The target is a protein-disulfide isomerase from Chitinophaga: MEAHTEVKNSTALEVVCYTDPLCCWSWAFEPVLRQLKEEYHVSIRYCMGGMLSSWKHYHDALQAVSRPLQMGPVWMQARQMTGAVIDDKIWFRDPPASSYPACVAVKTAGLQSPEMEEKYLYLLWEAVMVKGKNIAKKEVLLDLAAALETGLPGSFSADSFDIQLGCKATVDAFRSDLQEVSYRRIERFPSLLLTARRTGQALLLTGNRPIDEVMKGMEKVLNS

The starting design is a 64-residue minibinder: MLTEEEKNKGRWELYLEFSKEFAALSAIKEALKKFGASKEAVEKVEKMIDEAMEKLFKEYKAIE

Two binder helices lie against a site that combines the target's hydrophobic Leu69, Pro73, Met76 and Phe92 with its polar Gln70 and charged Arg67, Asp88, Lys89 and Arg93. All structures and binding outcomes here come from computational prediction, not laboratory measurement. Each trial mutates the current lead, the best binder so far.

## Trial 1: Ser26 to Lys

Ser26, in the first helix, rests against the target's Ala64. Does predicted binding survive Ser26 to Lys intact?

No, it weakens sharply, and the binder has no reliable placement. A long, charged side chain may not fit so close to the target's loop.

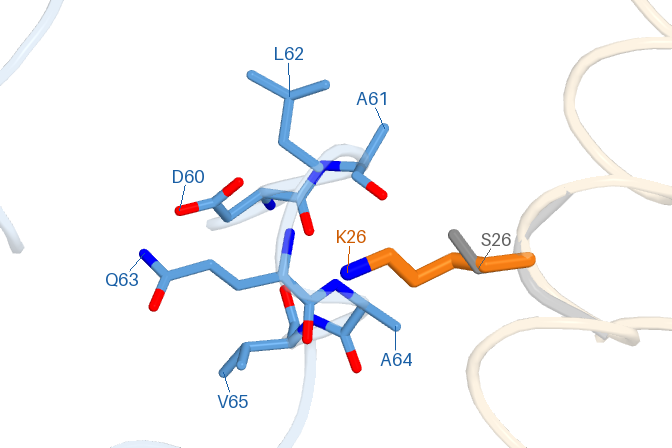
Ser26 (gray) to Lys (orange), overlaid on the earlier pose, with target residues Asp60 through Val65 in blue. Each close-up shows one of several predicted models, with close polar atoms joined by dashes; a bond that most other predictions lack is treated as absent in the text.

## Trial 2: Ser19 to Pro

Ser19 only grazes the target's Pro73. After Ser19 to Pro, how well is the binder expected to bind?

Far less well, with no convincing complex. Proline lacks the backbone hydrogen-bond donor a helix uses, so it probably distorts the first helix.

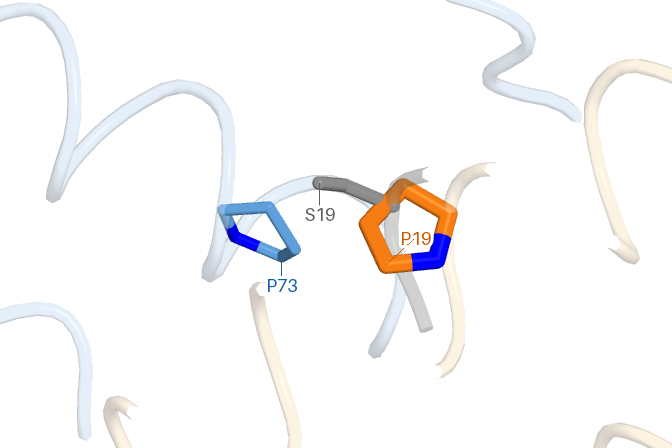
Ser19 to Pro beside the target's Pro73.

## Trial 3: Ser19 to Pro and Phe57 to Trp

Ser19 lies near the target's Pro73, while Phe57, in the second helix, contacts its Leu69 and Phe92. Do Ser19 to Pro and Phe57 to Trp tighten or loosen the modelled complex?

They loosen it greatly, leaving its arrangement uncertain. Proline alone does this too, so the tryptophan cannot be judged.

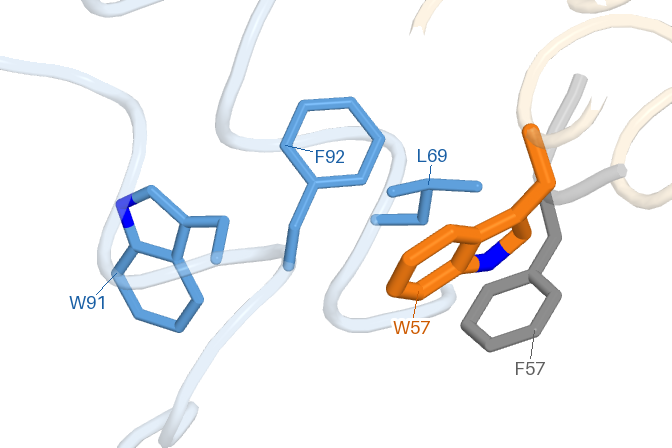
Phe57 to Trp with the target's Leu69, Trp91 and Phe92.

## Trial 4: Lys61 to Ile

Lys61, late in the second helix, leans on the target's Phe92. Say we change it to Ile: gain, loss or no real change in predicted binding?

A large loss, with no dependable pose. Lysine's flexibility or charge may matter here.

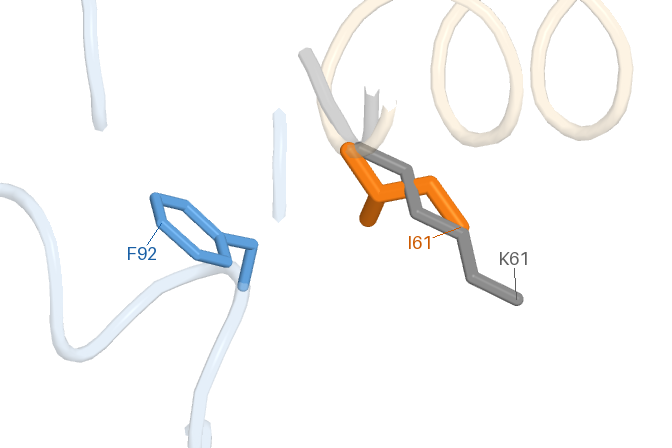
Lys61 to Ile beside the target's Phe92.

## Trial 5: Phe22 to Arg and Lys61 to Leu

Phe22 meets the target's Gln70, and Lys61 its Phe92. Do Phe22 to Arg and Lys61 to Leu weaken or strengthen the predicted grip?

They weaken it severely, and no clear binding mode emerges. Either mutation could be responsible.

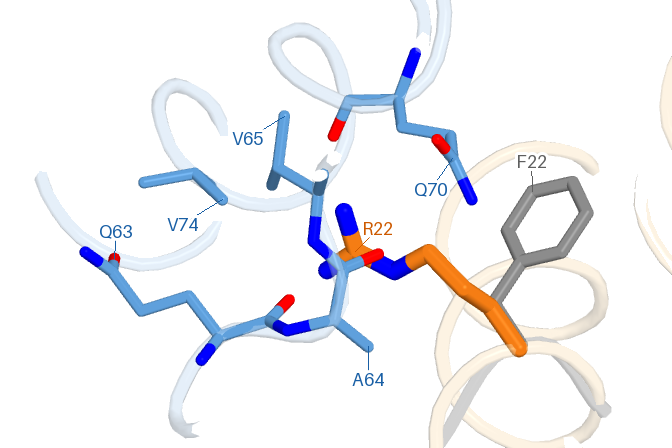
Phe22 to Arg, overlaid on the earlier pose, near the target's Ala64, Val65 and Gln70.

## Trial 6: Asn8 to Glu

Asn8, early in the first helix, brushes the target's Lys89. Does predicted binding hold up under Asn8 to Glu?

Yes, and it improves. Glu8 forms a salt bridge with the target's Arg79, a charge pairing unavailable to neutral asparagine and the likely source of the gain. This variant becomes the current lead.

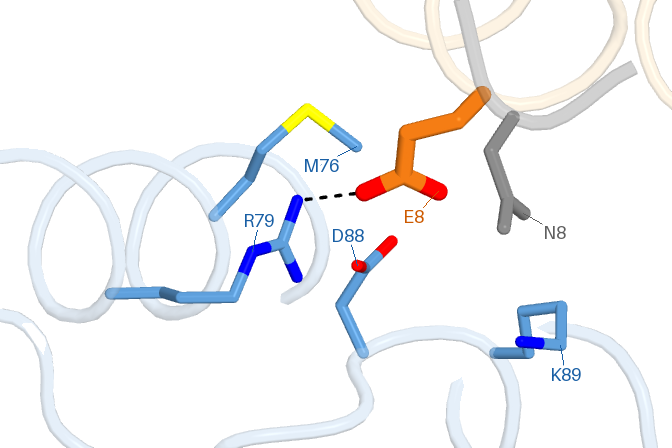
Asn8 to Glu among the target's Met76, Arg79, Asp88 and Lys89.

## Trial 7: Asp50 to Tyr

Asp50, in the second helix, makes a salt bridge with the target's Arg67. In the model, does Asp50 to Tyr tighten or loosen the complex?

It loosens it drastically, with no trustworthy placement. Trading the arginine's charge partner for a bulky neutral ring is the probable cause.

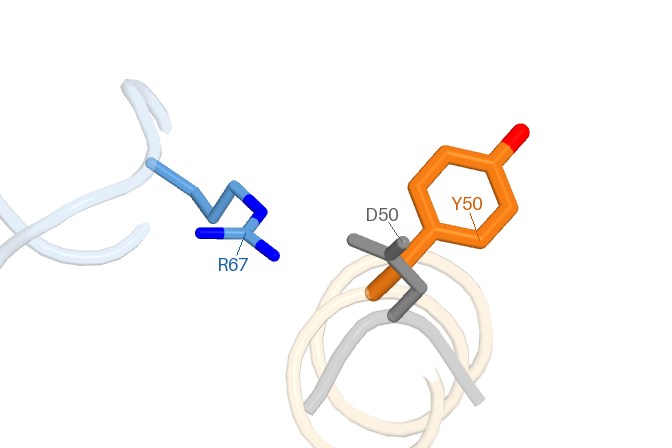
Asp50 to Tyr, overlaid on the earlier pose, beside the target's Arg67.

## Trial 8: Glu64 to Asp

The binder's terminal Glu64 touches the target's Phe92 and pairs with its Arg93. Say we shorten it to Asp: is the prediction gain, loss or no real change?

No real change, and the current lead keeps Glu64. Aspartate retains the salt bridge but gives up the Phe92 contact, which apparently adds little from this position.

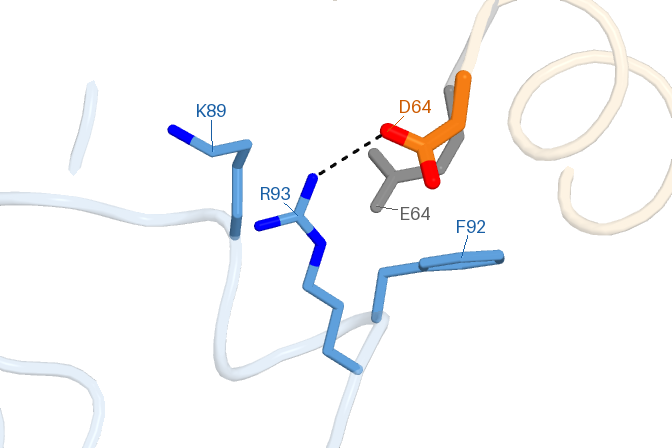
Glu64 to Asp with the target's Lys89, Phe92 and Arg93.

## Trial 9: Glu46 to Trp

Glu46, in the second helix, holds the target's Arg67 through a salt bridge and a backbone hydrogen bond. Does Glu46 to Trp weaken or strengthen the computed grip?

It weakens it greatly, and the binder cannot be placed with confidence. As at position 50, the arginine seems to need an acidic partner rather than a large ring.

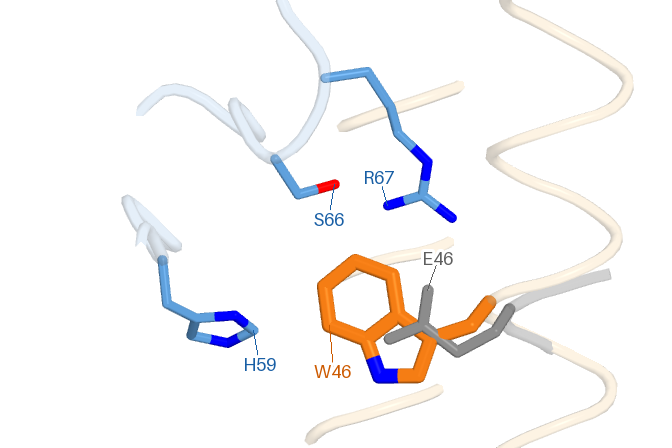
Glu46 to Trp, overlaid on the earlier pose, near the target's His59, Ser66 and Arg67.

## Trial 10: Ala23 to Ile and Tyr60 to Glu

Ala23 skims the target's Ala64, and Tyr60 lies against its Phe92. Does predicted binding survive Ala23 to Ile with Tyr60 to Glu?

No, it weakens. Both contacts persist, and the binder's Arg11 even gains a salt bridge to the target's Asp88. Glutamate may be a poor neighbor for a hydrophobic ring, but neither mutation is tested alone.

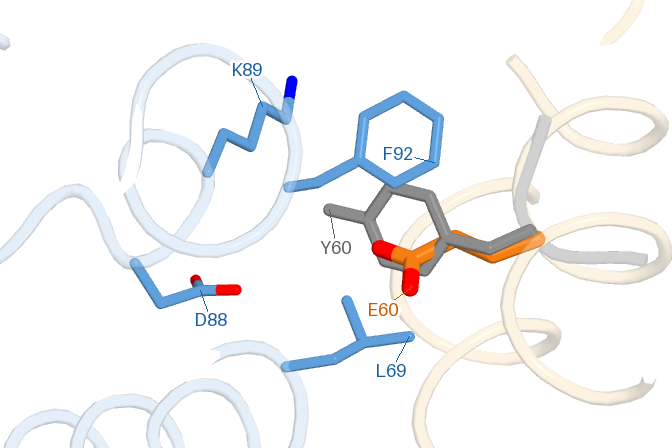
Tyr60 to Glu with the target's Leu69, Asp88, Lys89 and Phe92.

## Trial 11: Arg11 to Asp

Arg11, in the first helix, presses against the target's Lys89, although both are positive. After Arg11 to Asp, how good is predicted binding?

Much poorer, with no reliable pose. The neighboring charge suggests the opposite, so that contact does not explain the result. Perhaps aspartate is too short to pack, or is repelled by the target's Asp88.

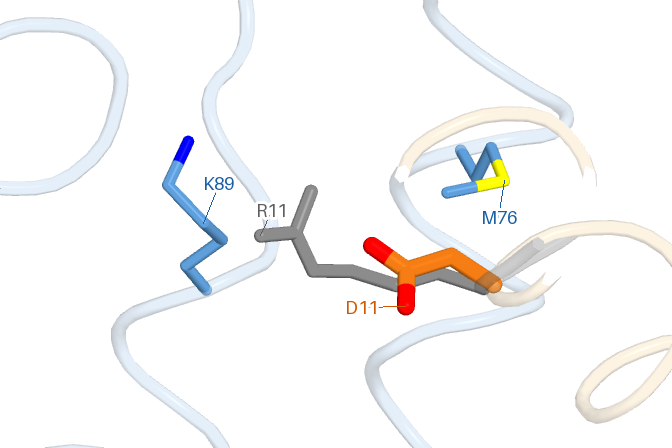
Arg11 to Asp, overlaid on the earlier pose, near the target's Met76 and Lys89.

## Trial 12: Lys61 to Leu

Lys61 still contacts the target's Phe92. Does Lys61 to Leu alone tighten or loosen the modelled complex?

It loosens it considerably. Leu61 touches the target's Lys89 instead, and that lysine loses its contacts with the binder's Glu4 and Arg11. Since isoleucine also fares badly, this position seems to prefer a flexible, charged side chain.

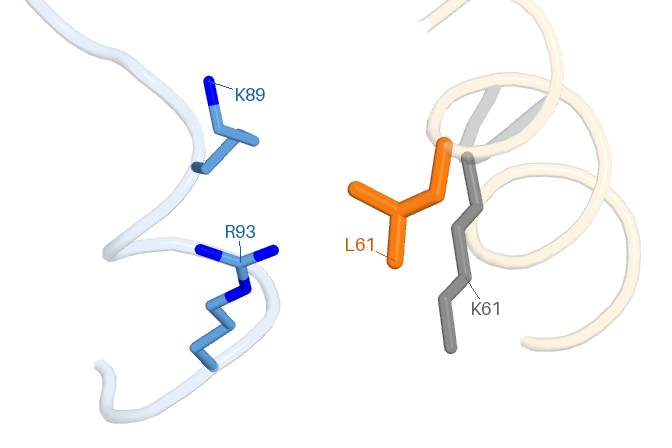
Lys61 to Leu, with the old binder overlaid on the new pose, near the target's Lys89 and Arg93.

## Trial 13: Phe22 to Leu

Phe22, in the first helix, sits against the target's Gln70. Say we substitute Leu: gain, loss or no real change in computed binding?

A large gain, and Leu22 joins Glu8 in the current lead. Leucine only just reaches Gln70, while the binder's Tyr15 gains a hydrogen bond to the backbone of the target's Leu69. The smaller side chain may let the helix settle more comfortably.

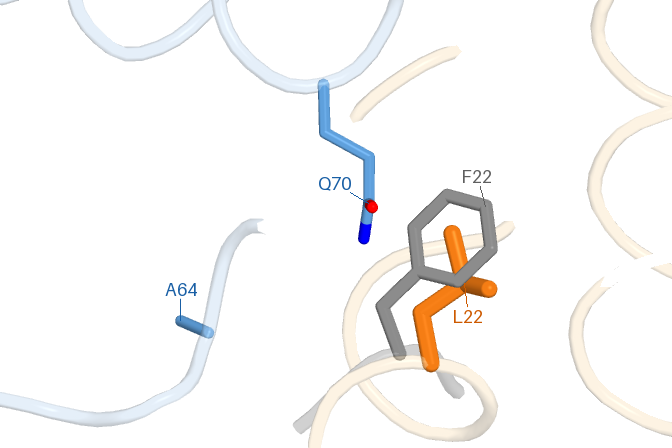
Phe22 to Leu with the target's Ala64 and Gln70.

## Trial 14: Phe57 to Leu

Phe57 spans the target's Leu69 and Phe92. Would Phe57 to Leu weaken or strengthen the predicted grip?

It weakens it. Leucine reaches both residues, but the binder's Tyr15 loses its hydrogen bond and its packing against the target's Leu69 and Gly72. The larger ring may help position the neighboring helix.

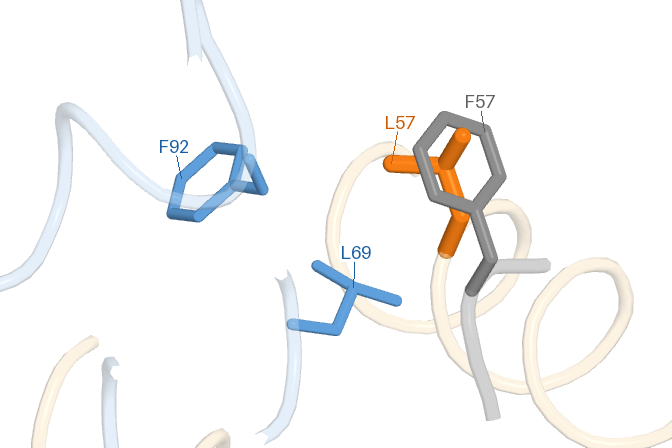
Phe57 to Leu with the target's Leu69 and Phe92.

## Trial 15: Met53 to Asp

Met53, in the second helix, nestles among the target's Arg67, Leu69 and Gln70. Does modelled binding come through Met53 to Asp intact?

No, it weakens. Asp53 adds a hydrogen bond to Gln70 but no longer reaches Leu69. The new bond probably cannot repay the lost hydrophobic contact and the cost of partly burying a charge.

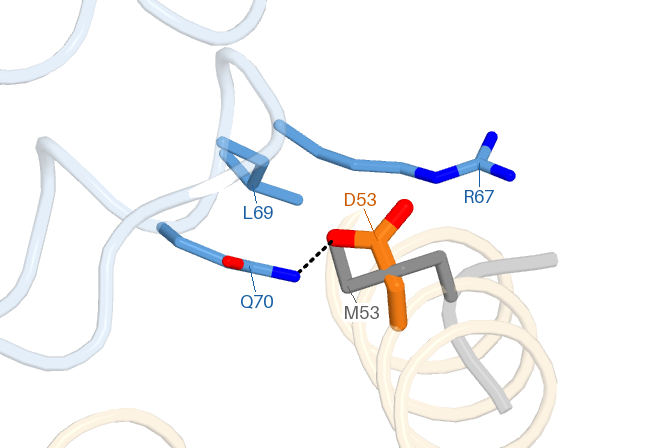
Met53 to Asp among the target's Arg67, Leu69 and Gln70.

## Trial 16: Ile49 to Gln

Ile49, one helical turn earlier, lies against the target's Arg67. After Ile49 to Gln, how well is the binder predicted to bind?

Far less well. Gln49 makes only glancing contact with the arginine, and the binder's Tyr15 loses its hydrogen bond to the target's Leu69. Isoleucine likely gives the arginine nonpolar support that glutamine cannot.

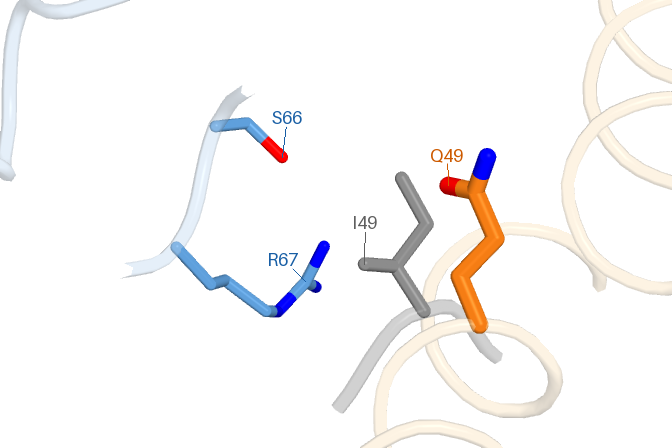
Ile49 to Gln beside the target's Ser66 and Arg67.

## Trial 17: Tyr15 to Val

Tyr15 covers the target's Leu69, Gly72, Pro73 and Met76, and hydrogen-bonds to the Leu69 backbone. In the model, does Tyr15 to Val tighten or loosen the complex?

It loosens it severely, leaving no credible pose. Valine has no hydroxyl and is probably too small to cover this stretch of target helix.

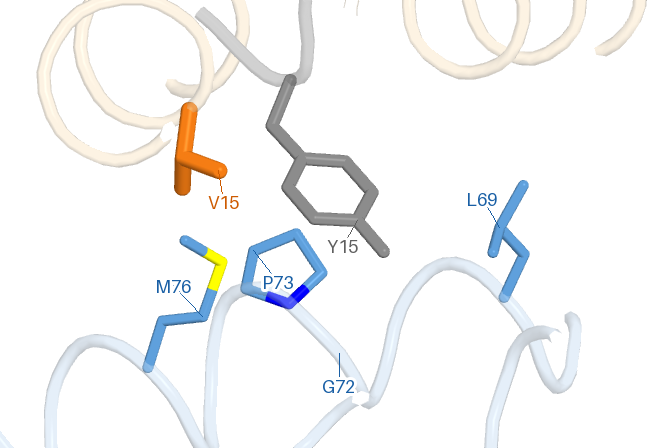
Tyr15 to Val with the target's Leu69, Gly72, Pro73 and Met76.

## Trial 18: Met53 to Ile and Tyr60 to Ile

Met53 contacts the target's Arg67, Leu69 and Gln70, and Tyr60 its Leu69 and Phe92. Say both become Ile: gain, loss or no real change in predicted binding?

A gain, and both mutations enter the current lead. The isoleucines keep the same partners. The binder's Arg11 gains contacts with the target's Asp88 and Phe92, and Trp12 with the target's Gln80, although Tyr15 loses its bond to the target's Leu69. Compact hydrophobic side chains may fit better, but neither mutation can be credited alone.

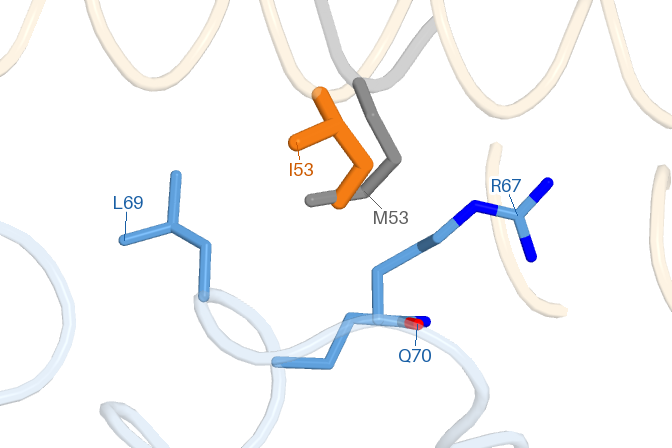
Met53 to Ile among the target's Arg67, Leu69 and Gln70.

## What the target asks of a binder

The best design carries Asn8 to Glu, Phe22 to Leu, Met53 to Ile and Tyr60 to Ile. Its interface is modelled with confidence, and it is predicted to bind far better than the start.

Its sequence is: MLTEEEKEKGRWELYLEFSKELAALSAIKEALKKFGASKEAVEKVEKMIDEAIEKLFKEIKAIE

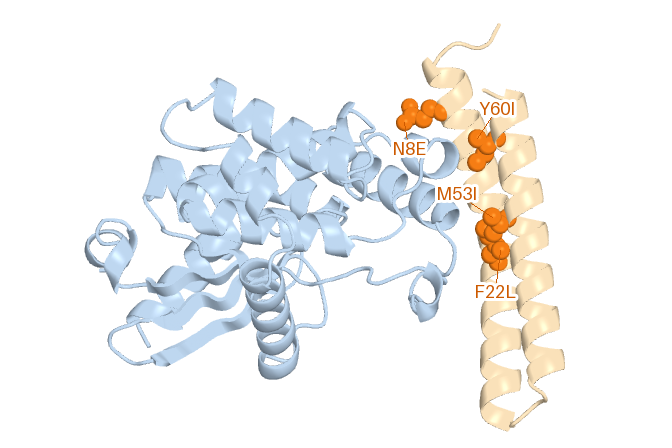
The final complex, with the target pale blue, the binder pale orange and the mutated side chains as orange spheres.

On the binder's second helix, the predictions favor acids at 46 and 50 and nonpolar isoleucine at 49, all surrounding the target's Arg67. They also favor hydrophobic cover for the target's Leu69 and Phe92, supplied by Ile53, Phe57 and Ile60. On the first helix, they favor a broad aromatic side chain at 15, leucine over phenylalanine at 22, and an acid at 8 to meet the target's Arg79.

They disfavor proline at binder position 19, lysine at 26, aspartate at 11 or 53, and branched hydrophobic replacements for Lys61, although the contacts only partly explain that last preference.